The target is an HTH merR-type domain-containing protein from Oscillatoriaceae, or possibly one domain of it.

Target sequence: MVCTEIDYYSIEKVAEMLGVSERTLRRYAAILQKKLGREFDRKKGEPGYTPDAIAALKKFCELRKCKMPIERCAEYLRVNGF

Starting minibinder sequence: SPEAERETDRLFRVAVRLFDRLKDAIRELRAGNREVRGEALRLGRRMLRRAREVRDSAERGRLPEPIREDARAFVRNMEKLLRKAREVAAAA

Folding the sequences together gives this model.
């Protein structure tokens, strides 16, 4: 079996890192999964988030703190990358 | 200002439509459809022009810094995409 290094961070850890509740984090992640599809976190069972997913969530949270509408945040990430 | 936010959003929506059309055109070029070369390059230039308008609108409207930073990054990313489109078109 080829050893593959994949960093996953628990939902609990990521919520702490980003300063949001776990419920809020799960909501944002669901929105990003719907909008970005495979480019967000496409292989999920559920153990947590990859660094790429965390980068997307961090940017999403930052834009939300600026009061950008949720759907617009997701669209910016889809087009602009993370 | 509310007006600046709405105008920036309107401009962004136009730019996103051009972005999506350009991505489709690049896909066609990679599939060997050389006929779309002119359209792809035209879409790319229009897309970049619109992205710059988004940036200028966000700056002029003094929108929050994270939003202005995203608008600047949008321009850089669209510049990269236009370069990619030119490369794909040249190879087609």
């Amino acid at each position: 079996m080829v050893c593959t290094e994949i960093d996953y961070y628990s939902i609990e850890k990521v919520a702490e890192m980003l300063g949001v509740s776990e419920r809020t984090l799960r909501r944002y992640a669901a929105i990003l999964q719907k909008k970005l599809g495979r480019e967000f976190d496409r292989k999920k069972g559920e153990p947590g988030y990859t660094p790429d997913a965390i980068a997307a969530l961090k940017k999403f949270c930052e834009l939300r703190k600026c009061k950008m509408p949720i759907e617009r945040c997701a669209e910016y990430l889809r087009v602009n990358g993370f | 200002s509310p007006e600046a936010e709405r105008e920036t959003d309107r401009l962004f929506r136009v730019a996103v439509r051009l972005f999506d059309r350009l991505k489709d055109a690049i896909r066609e070029l990679r599939a060997g459809n050389r006929e779309v070369r002119g359209e792809a390059l035209r879409l790319g230039r229009r897309m970049l022009r619109r992205a710059r308008e988004v940036r200028d609108s966000a700056e002029r409207g003094r929108l929050p810094e994270p939003i202005r930073e995203d608008a600047r990054a949008f321009v850089r990313n669209m510049e990269k995409l236009l370069r990619k489109a030119r490369e794909v078109a040249a190879a087609a």

Every structure and every effect on binding described here is a computer prediction, not a measurement.

## P66N

The starting design serves as the template, the best design so far. Its P66, in helix 3, rests against target E62 and C66, so what happens with P66N?

Computed binding goes down sharply, and the design has no reliable placement on the target. Proline's compact, nonpolar ring probably suits this spot better than a polar amide.

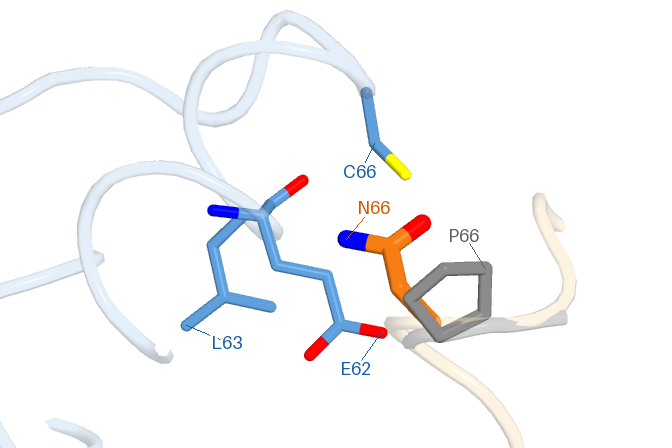
P66N laid onto the template's pose near target E62, L63 and C66, with the old side chain gray, the new one orange and target residues blue. Each close-up shows one of several predicted models, with close polar atoms joined by dashes; some don't hold up in repeat predictions, and the text doesn't count them.

## D20W+I67F

Binder D20, in helix 1, forms a salt bridge with target R78, while I67, in helix 3, touches target C66 and M68. How does D20W+I67F fare?

It is expected to be a much weaker binder, with an uncertain position on the target. The lost charge pair, crowding by the aromatic rings, or both could be responsible.

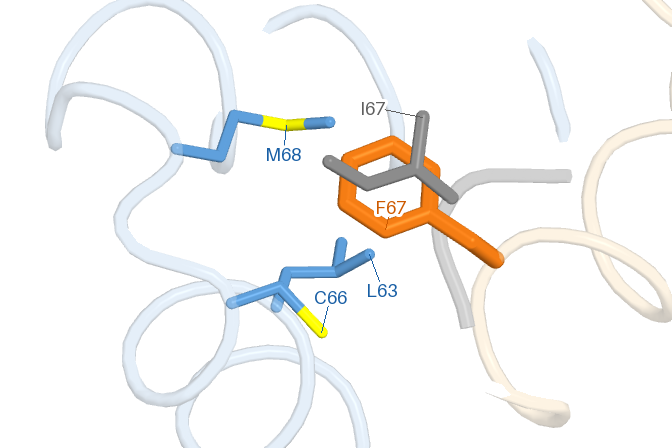
I67F with target L63, C66 and M68.

## P64W

The binder's loop residue P64 also lies against target C66. What does the much larger side chain of P64W do there?

It is predicted to diminish binding greatly, leaving no trustworthy model of the complex. Tryptophan may be too bulky, or the loop may need proline's rigidity.

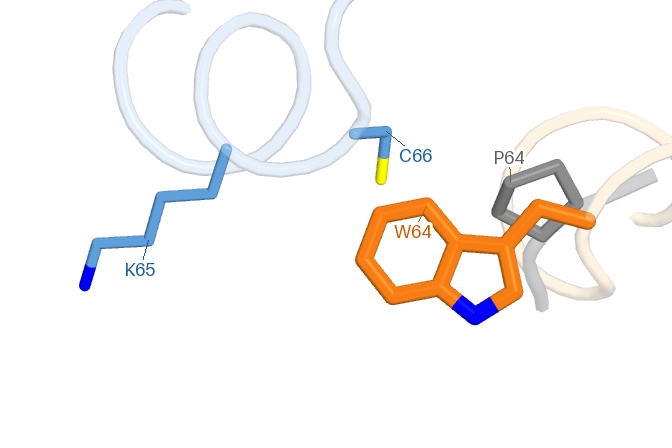
P64W beside target K65 and C66.

## F12I+N77I

In binder helix 1, F12 lies against target R72, E75 and Y76. In helix 3, N77 hydrogen-bonds to target N80, including its backbone. What follows from F12I+N77I?

The pair is predicted to be very harmful, and no dependable binding geometry emerges. Isoleucine offers neither a flat ring nor a hydrogen-bonding side chain, and either loss could matter.

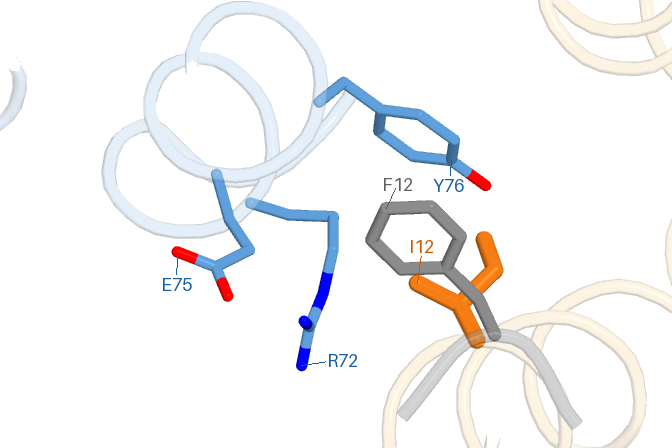
F12I laid onto the template's pose, with target R72, E75 and Y76.

## F12K

The target residues around binder F12 include acidic E75 and basic R72, as well as Y76. How does F12K, with its positive charge, fare among them?

Computed binding falls steeply, and the model cannot place the binder with confidence. This substitution stands alone, suggesting that a flexible, charged chain cannot replace the ring's broad contact surface.

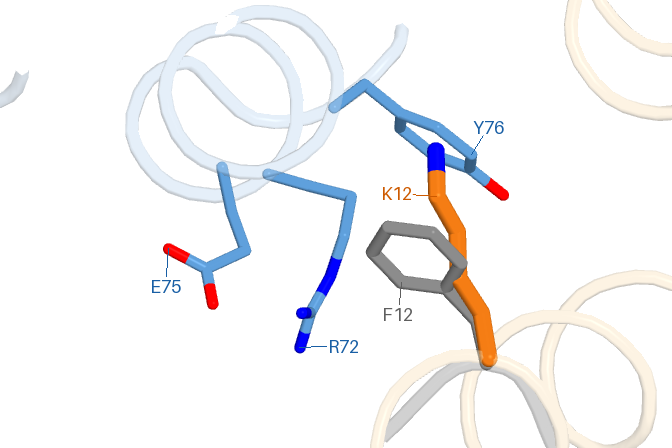
F12K laid onto the template's pose, facing target R72, E75 and Y76.

## F12L+A73H

Binder A73, in helix 3, only grazes target N80. What if it grows while F12 trades its ring at target R72, E75 and Y76 for leucine, in F12L+A73H?

A far weaker binder is expected, with no clear docking arrangement. Leucine may cover the patch less well than phenylalanine, but histidine's share in the result is unknown.

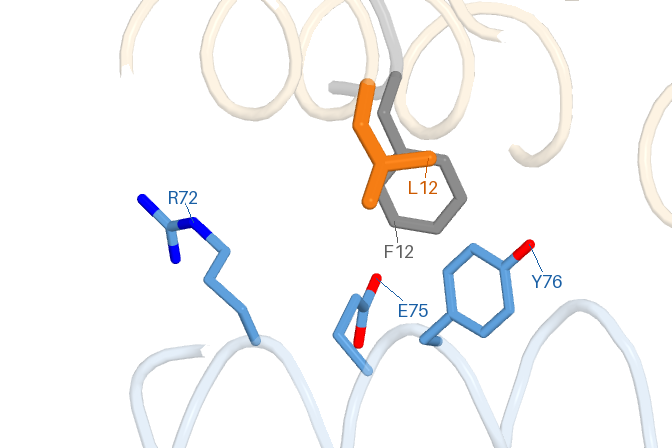
F12L next to target R72, E75 and Y76.

## F12V+F74Q

Besides F12 at target R72, E75 and Y76, the binder presents F74, in helix 3, to target V79 and N80. What is the effect of F12V+F74Q?

Binding is predicted to diminish severely, and the complex becomes uncertain. The earlier designs make F12 a plausible cause, and this one cannot show whether F74 is needed.

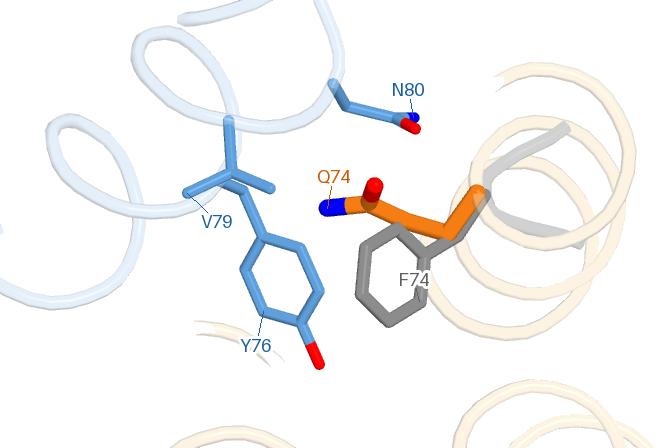
F74Q laid onto the template's pose, near target Y76, V79 and N80.

## M78A

Binder M78, in helix 3, makes only glancing contact with target V79. Does trimming it with M78A matter?

Computed binding drops a long way, with no reliable fit to the target. So light a contact does not explain the loss. Methionine may instead help hold the binder's own helices together.

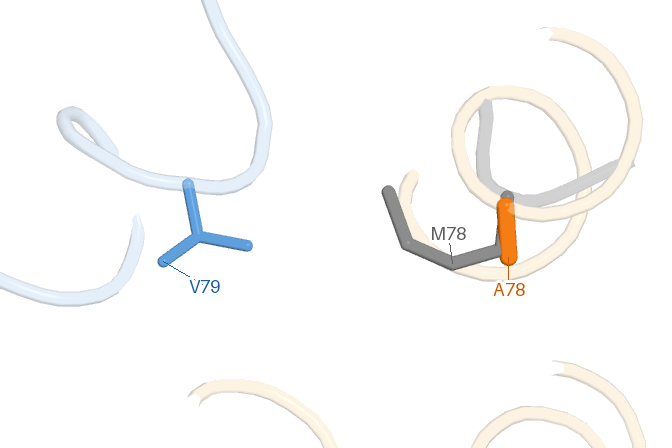
M78A laid onto the template's pose, beside target V79.

## M78P

What does M78P do at the same binder position, where methionine just brushes target V79?

It is predicted to be harmful. P78 makes no lasting contact with the target, and binder N77 shifts its hydrogen bond from the backbone of target N80 to that of V79. Proline may distort the helix, though the contacts do not explain why it costs less than alanine.

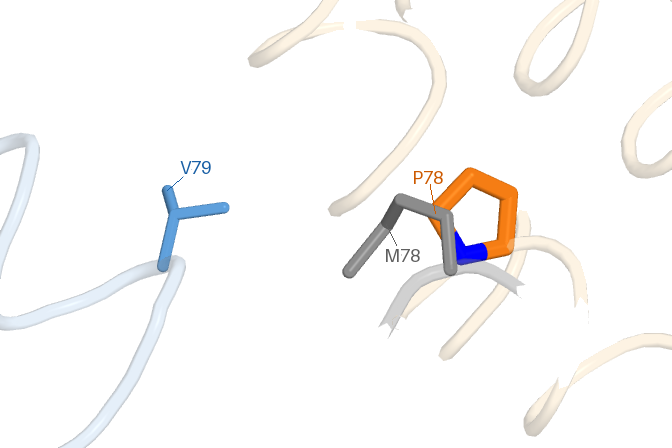
M78P with target V79.

## A73M

The small binder residue A73 scarcely reaches target N80. What does the longer, flexible side chain of A73M bring?

Computed binding goes up. M73 settles against target N80, probably filling space that alanine leaves empty while bending to fit the surface. A73M is carried forward, and this design becomes the template.

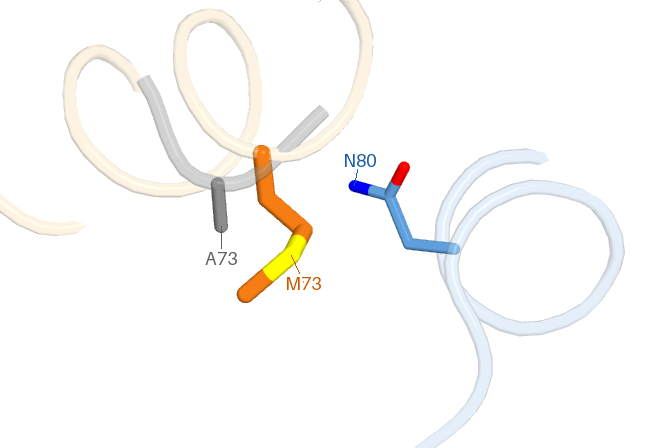
A73M with target N80.

## D20P+E69K

Binder D20 pairs with target R78, whereas E69, in helix 3, has no persistent partner on the target. How does the new template respond to D20P+E69K?

The design is expected to bind far more weakly, and its placement is unresolved. Proline removes the acid and may kink helix 1, while the charge reversal at position 69 could also contribute.

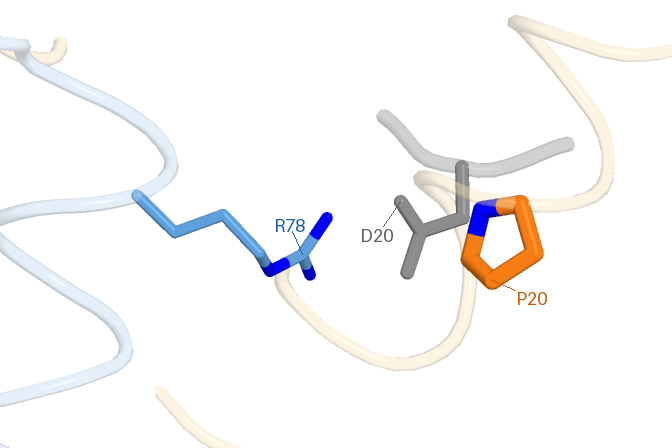
D20P laid onto the template's pose, opposite target R78.

## F12E

In this template, binder F12 touches target V79 as well as R72, E75 and Y76. What does a negative charge do here, in F12E?

The substitution is predicted to be highly harmful, yielding no credible complex. Since lysine also fares badly, the likely problem is the loss of a large nonpolar ring, whichever charge replaces it.

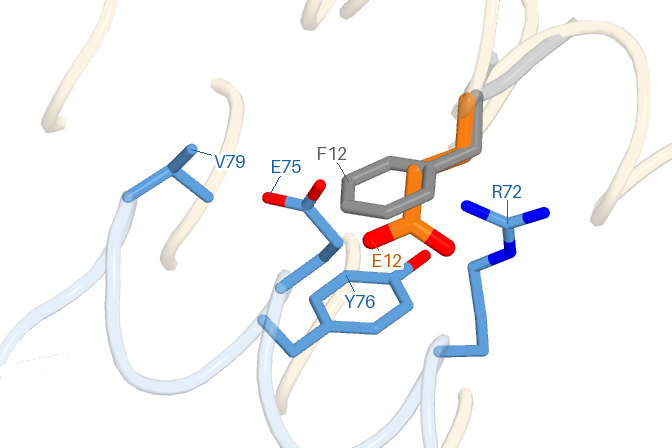
F12E laid onto the template's pose, with target R72, E75, Y76 and V79.

## R13Y

Binder R13, in helix 1, lies against target R72, putting like charges close together. What comes of R13Y?

Computed binding goes down. Y13 hydrogen-bonds to the backbone of target R72 and touches E75, but binder F12 loses its contact with target V79. The new contacts apparently do not make up for what arginine provides.

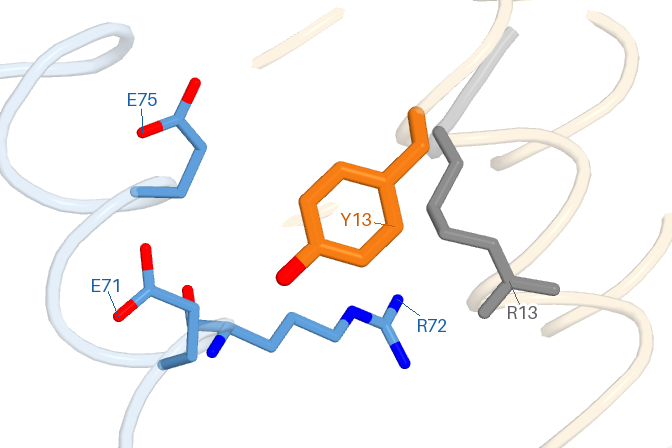
R13Y among target E71, R72 and E75.

## F12L+R13S

Binder F12 and R13 both meet target R72, and F12 extends to E75, Y76 and V79. What happens when both shrink, in F12L+R13S?

The pair is predicted to diminish binding heavily, with no well-defined position for the binder. Both substitutions remove contact surface from the same area, so their effects cannot be separated.

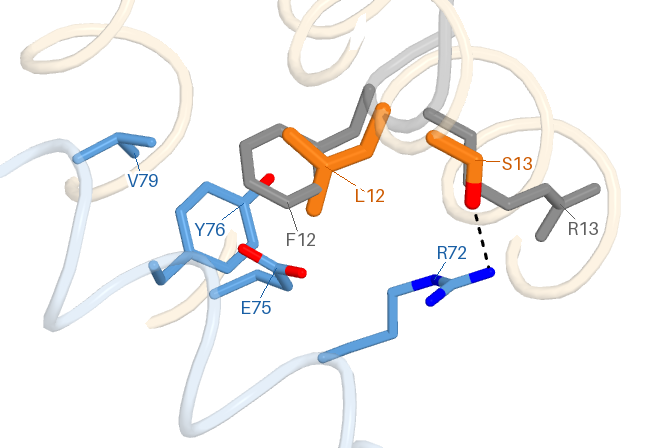
F12L+R13S with target R72, E75, Y76 and V79.

## I67K+E69S

Binder I67 nestles against target C66 and M68, while E69 has no regular contact with the target. Where does I67K+E69S lead?

A much weaker binder is expected, and the model finds no convincing way to dock it. A charged lysine seems ill suited to those nonpolar, sulfur-containing neighbors, although E69S may play a part.

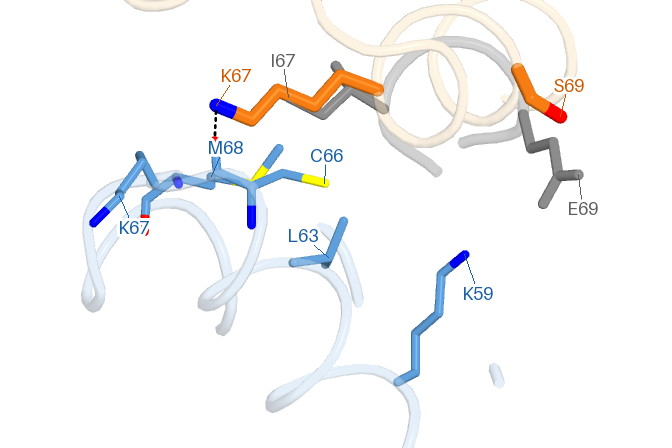
Binder substitutions I67K+E69S with target K59, L63, C66, K67 and M68.

## R13L

What if binder R13, with its positive charge next to target R72, becomes a nonpolar residue through R13L?

The change is predicted to be harmful, and L13 keeps no consistent contact with the target. Both leucine and tyrosine remove the like charge without benefit, so arginine's long reach along target R72 may be worth more than the repulsion costs.

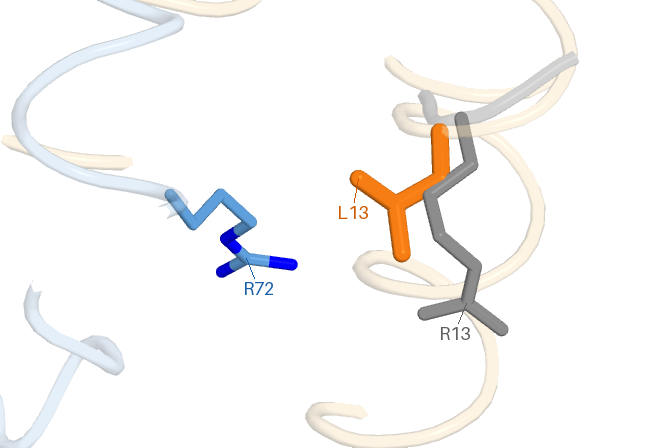
R13L near target R72.

## D70M+F74A

In binder helix 3, D70 forms a salt bridge with target K59 and touches Y76, while F74 rests on target V79. Both make backbone hydrogen bonds to target N80. What is the result of D70M+F74A?

It is predicted to boost binding greatly, and this design becomes the template. M70 lies against target L63, Y76, L77, N80 and F82. A74 gives up the V79 contact, but both backbone hydrogen bonds remain.

Binder E69 takes over the salt bridge with target K59, though it also comes near the like-charged target E62. Binder K23 similarly approaches target R78, and binder N77 loses its bond to the backbone of target N80.

Methionine probably suits this largely hydrophobic patch better than aspartate, and alanine may give it room. Neither substitution is tested alone, so the credit belongs to the pair.

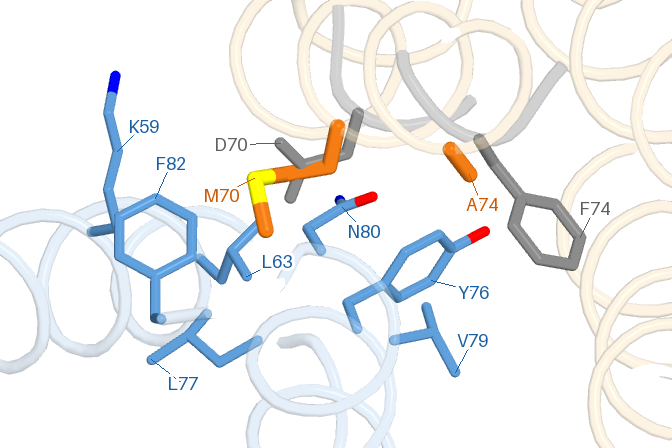
D70M+F74A with target K59, L63, Y76, L77, V79, N80 and F82.

## F12N+P66V

Binder F12 still covers target R72, E75, Y76 and V79, and P66 still meets target E62 and C66. How does the updated template take F12N+P66V?

Computed binding plunges, and the binder's placement is again uncertain. Each substitution removes a ring at a position that earlier proves sensitive on its own, so either could be the cause.

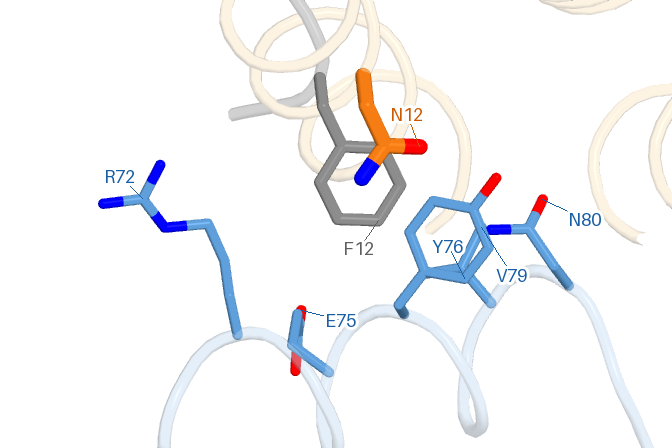
F12N with target R72, E75, Y76, V79 and N80.

## What the predictions favor

The best design overall carries D70M+A73M+F74A. It is expected to be a much stronger binder than the starting design, and its interface is modelled with confidence.

Final sequence: SPEAERETDRLFRVAVRLFDRLKDAIRELRAGNREVRGEALRLGRRMLRRAREVRDSAERGRLPEPIREMARMAVRNMEKLLRKAREVAAAA

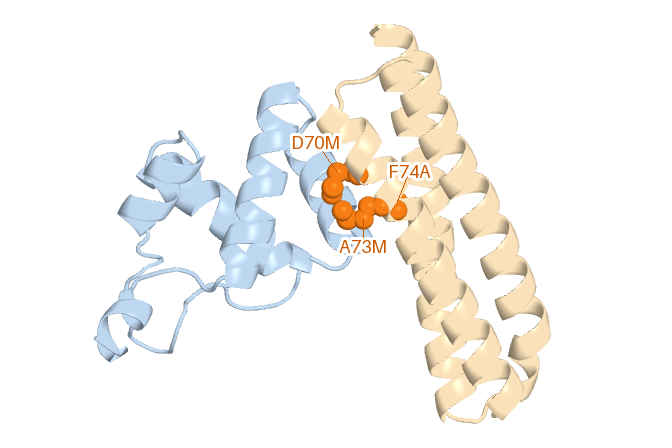
The whole final complex, with the target pale blue, the binder pale orange and the side chains that differ from the start as orange spheres.

In binder helix 1, the predictions favor phenylalanine at position 12, spread over target R72, E75, Y76 and V79, with F19 also meeting V79. Arginine is preferred at position 13 despite its charge. The acidic binder residues D9 and D20 pair with target R72 and R78, although neither is tested alone.

Around target C66, the predictions favor compact, nonpolar side chains: binder P64, P66 and I67. Further along helix 3, they favor methionine at position 70, reaching target L63, Y76, L77 and F82, together with alanine at 74, and another methionine at 73 against target N80 and F82. Binder E69 supplies an acid for target K59, and N77 a hydrogen bond to target N80.

The changes to avoid, by these predictions, are replacing binder F12 or M78, adding bulk or polarity opposite target C66, and putting proline in the middle of a helix.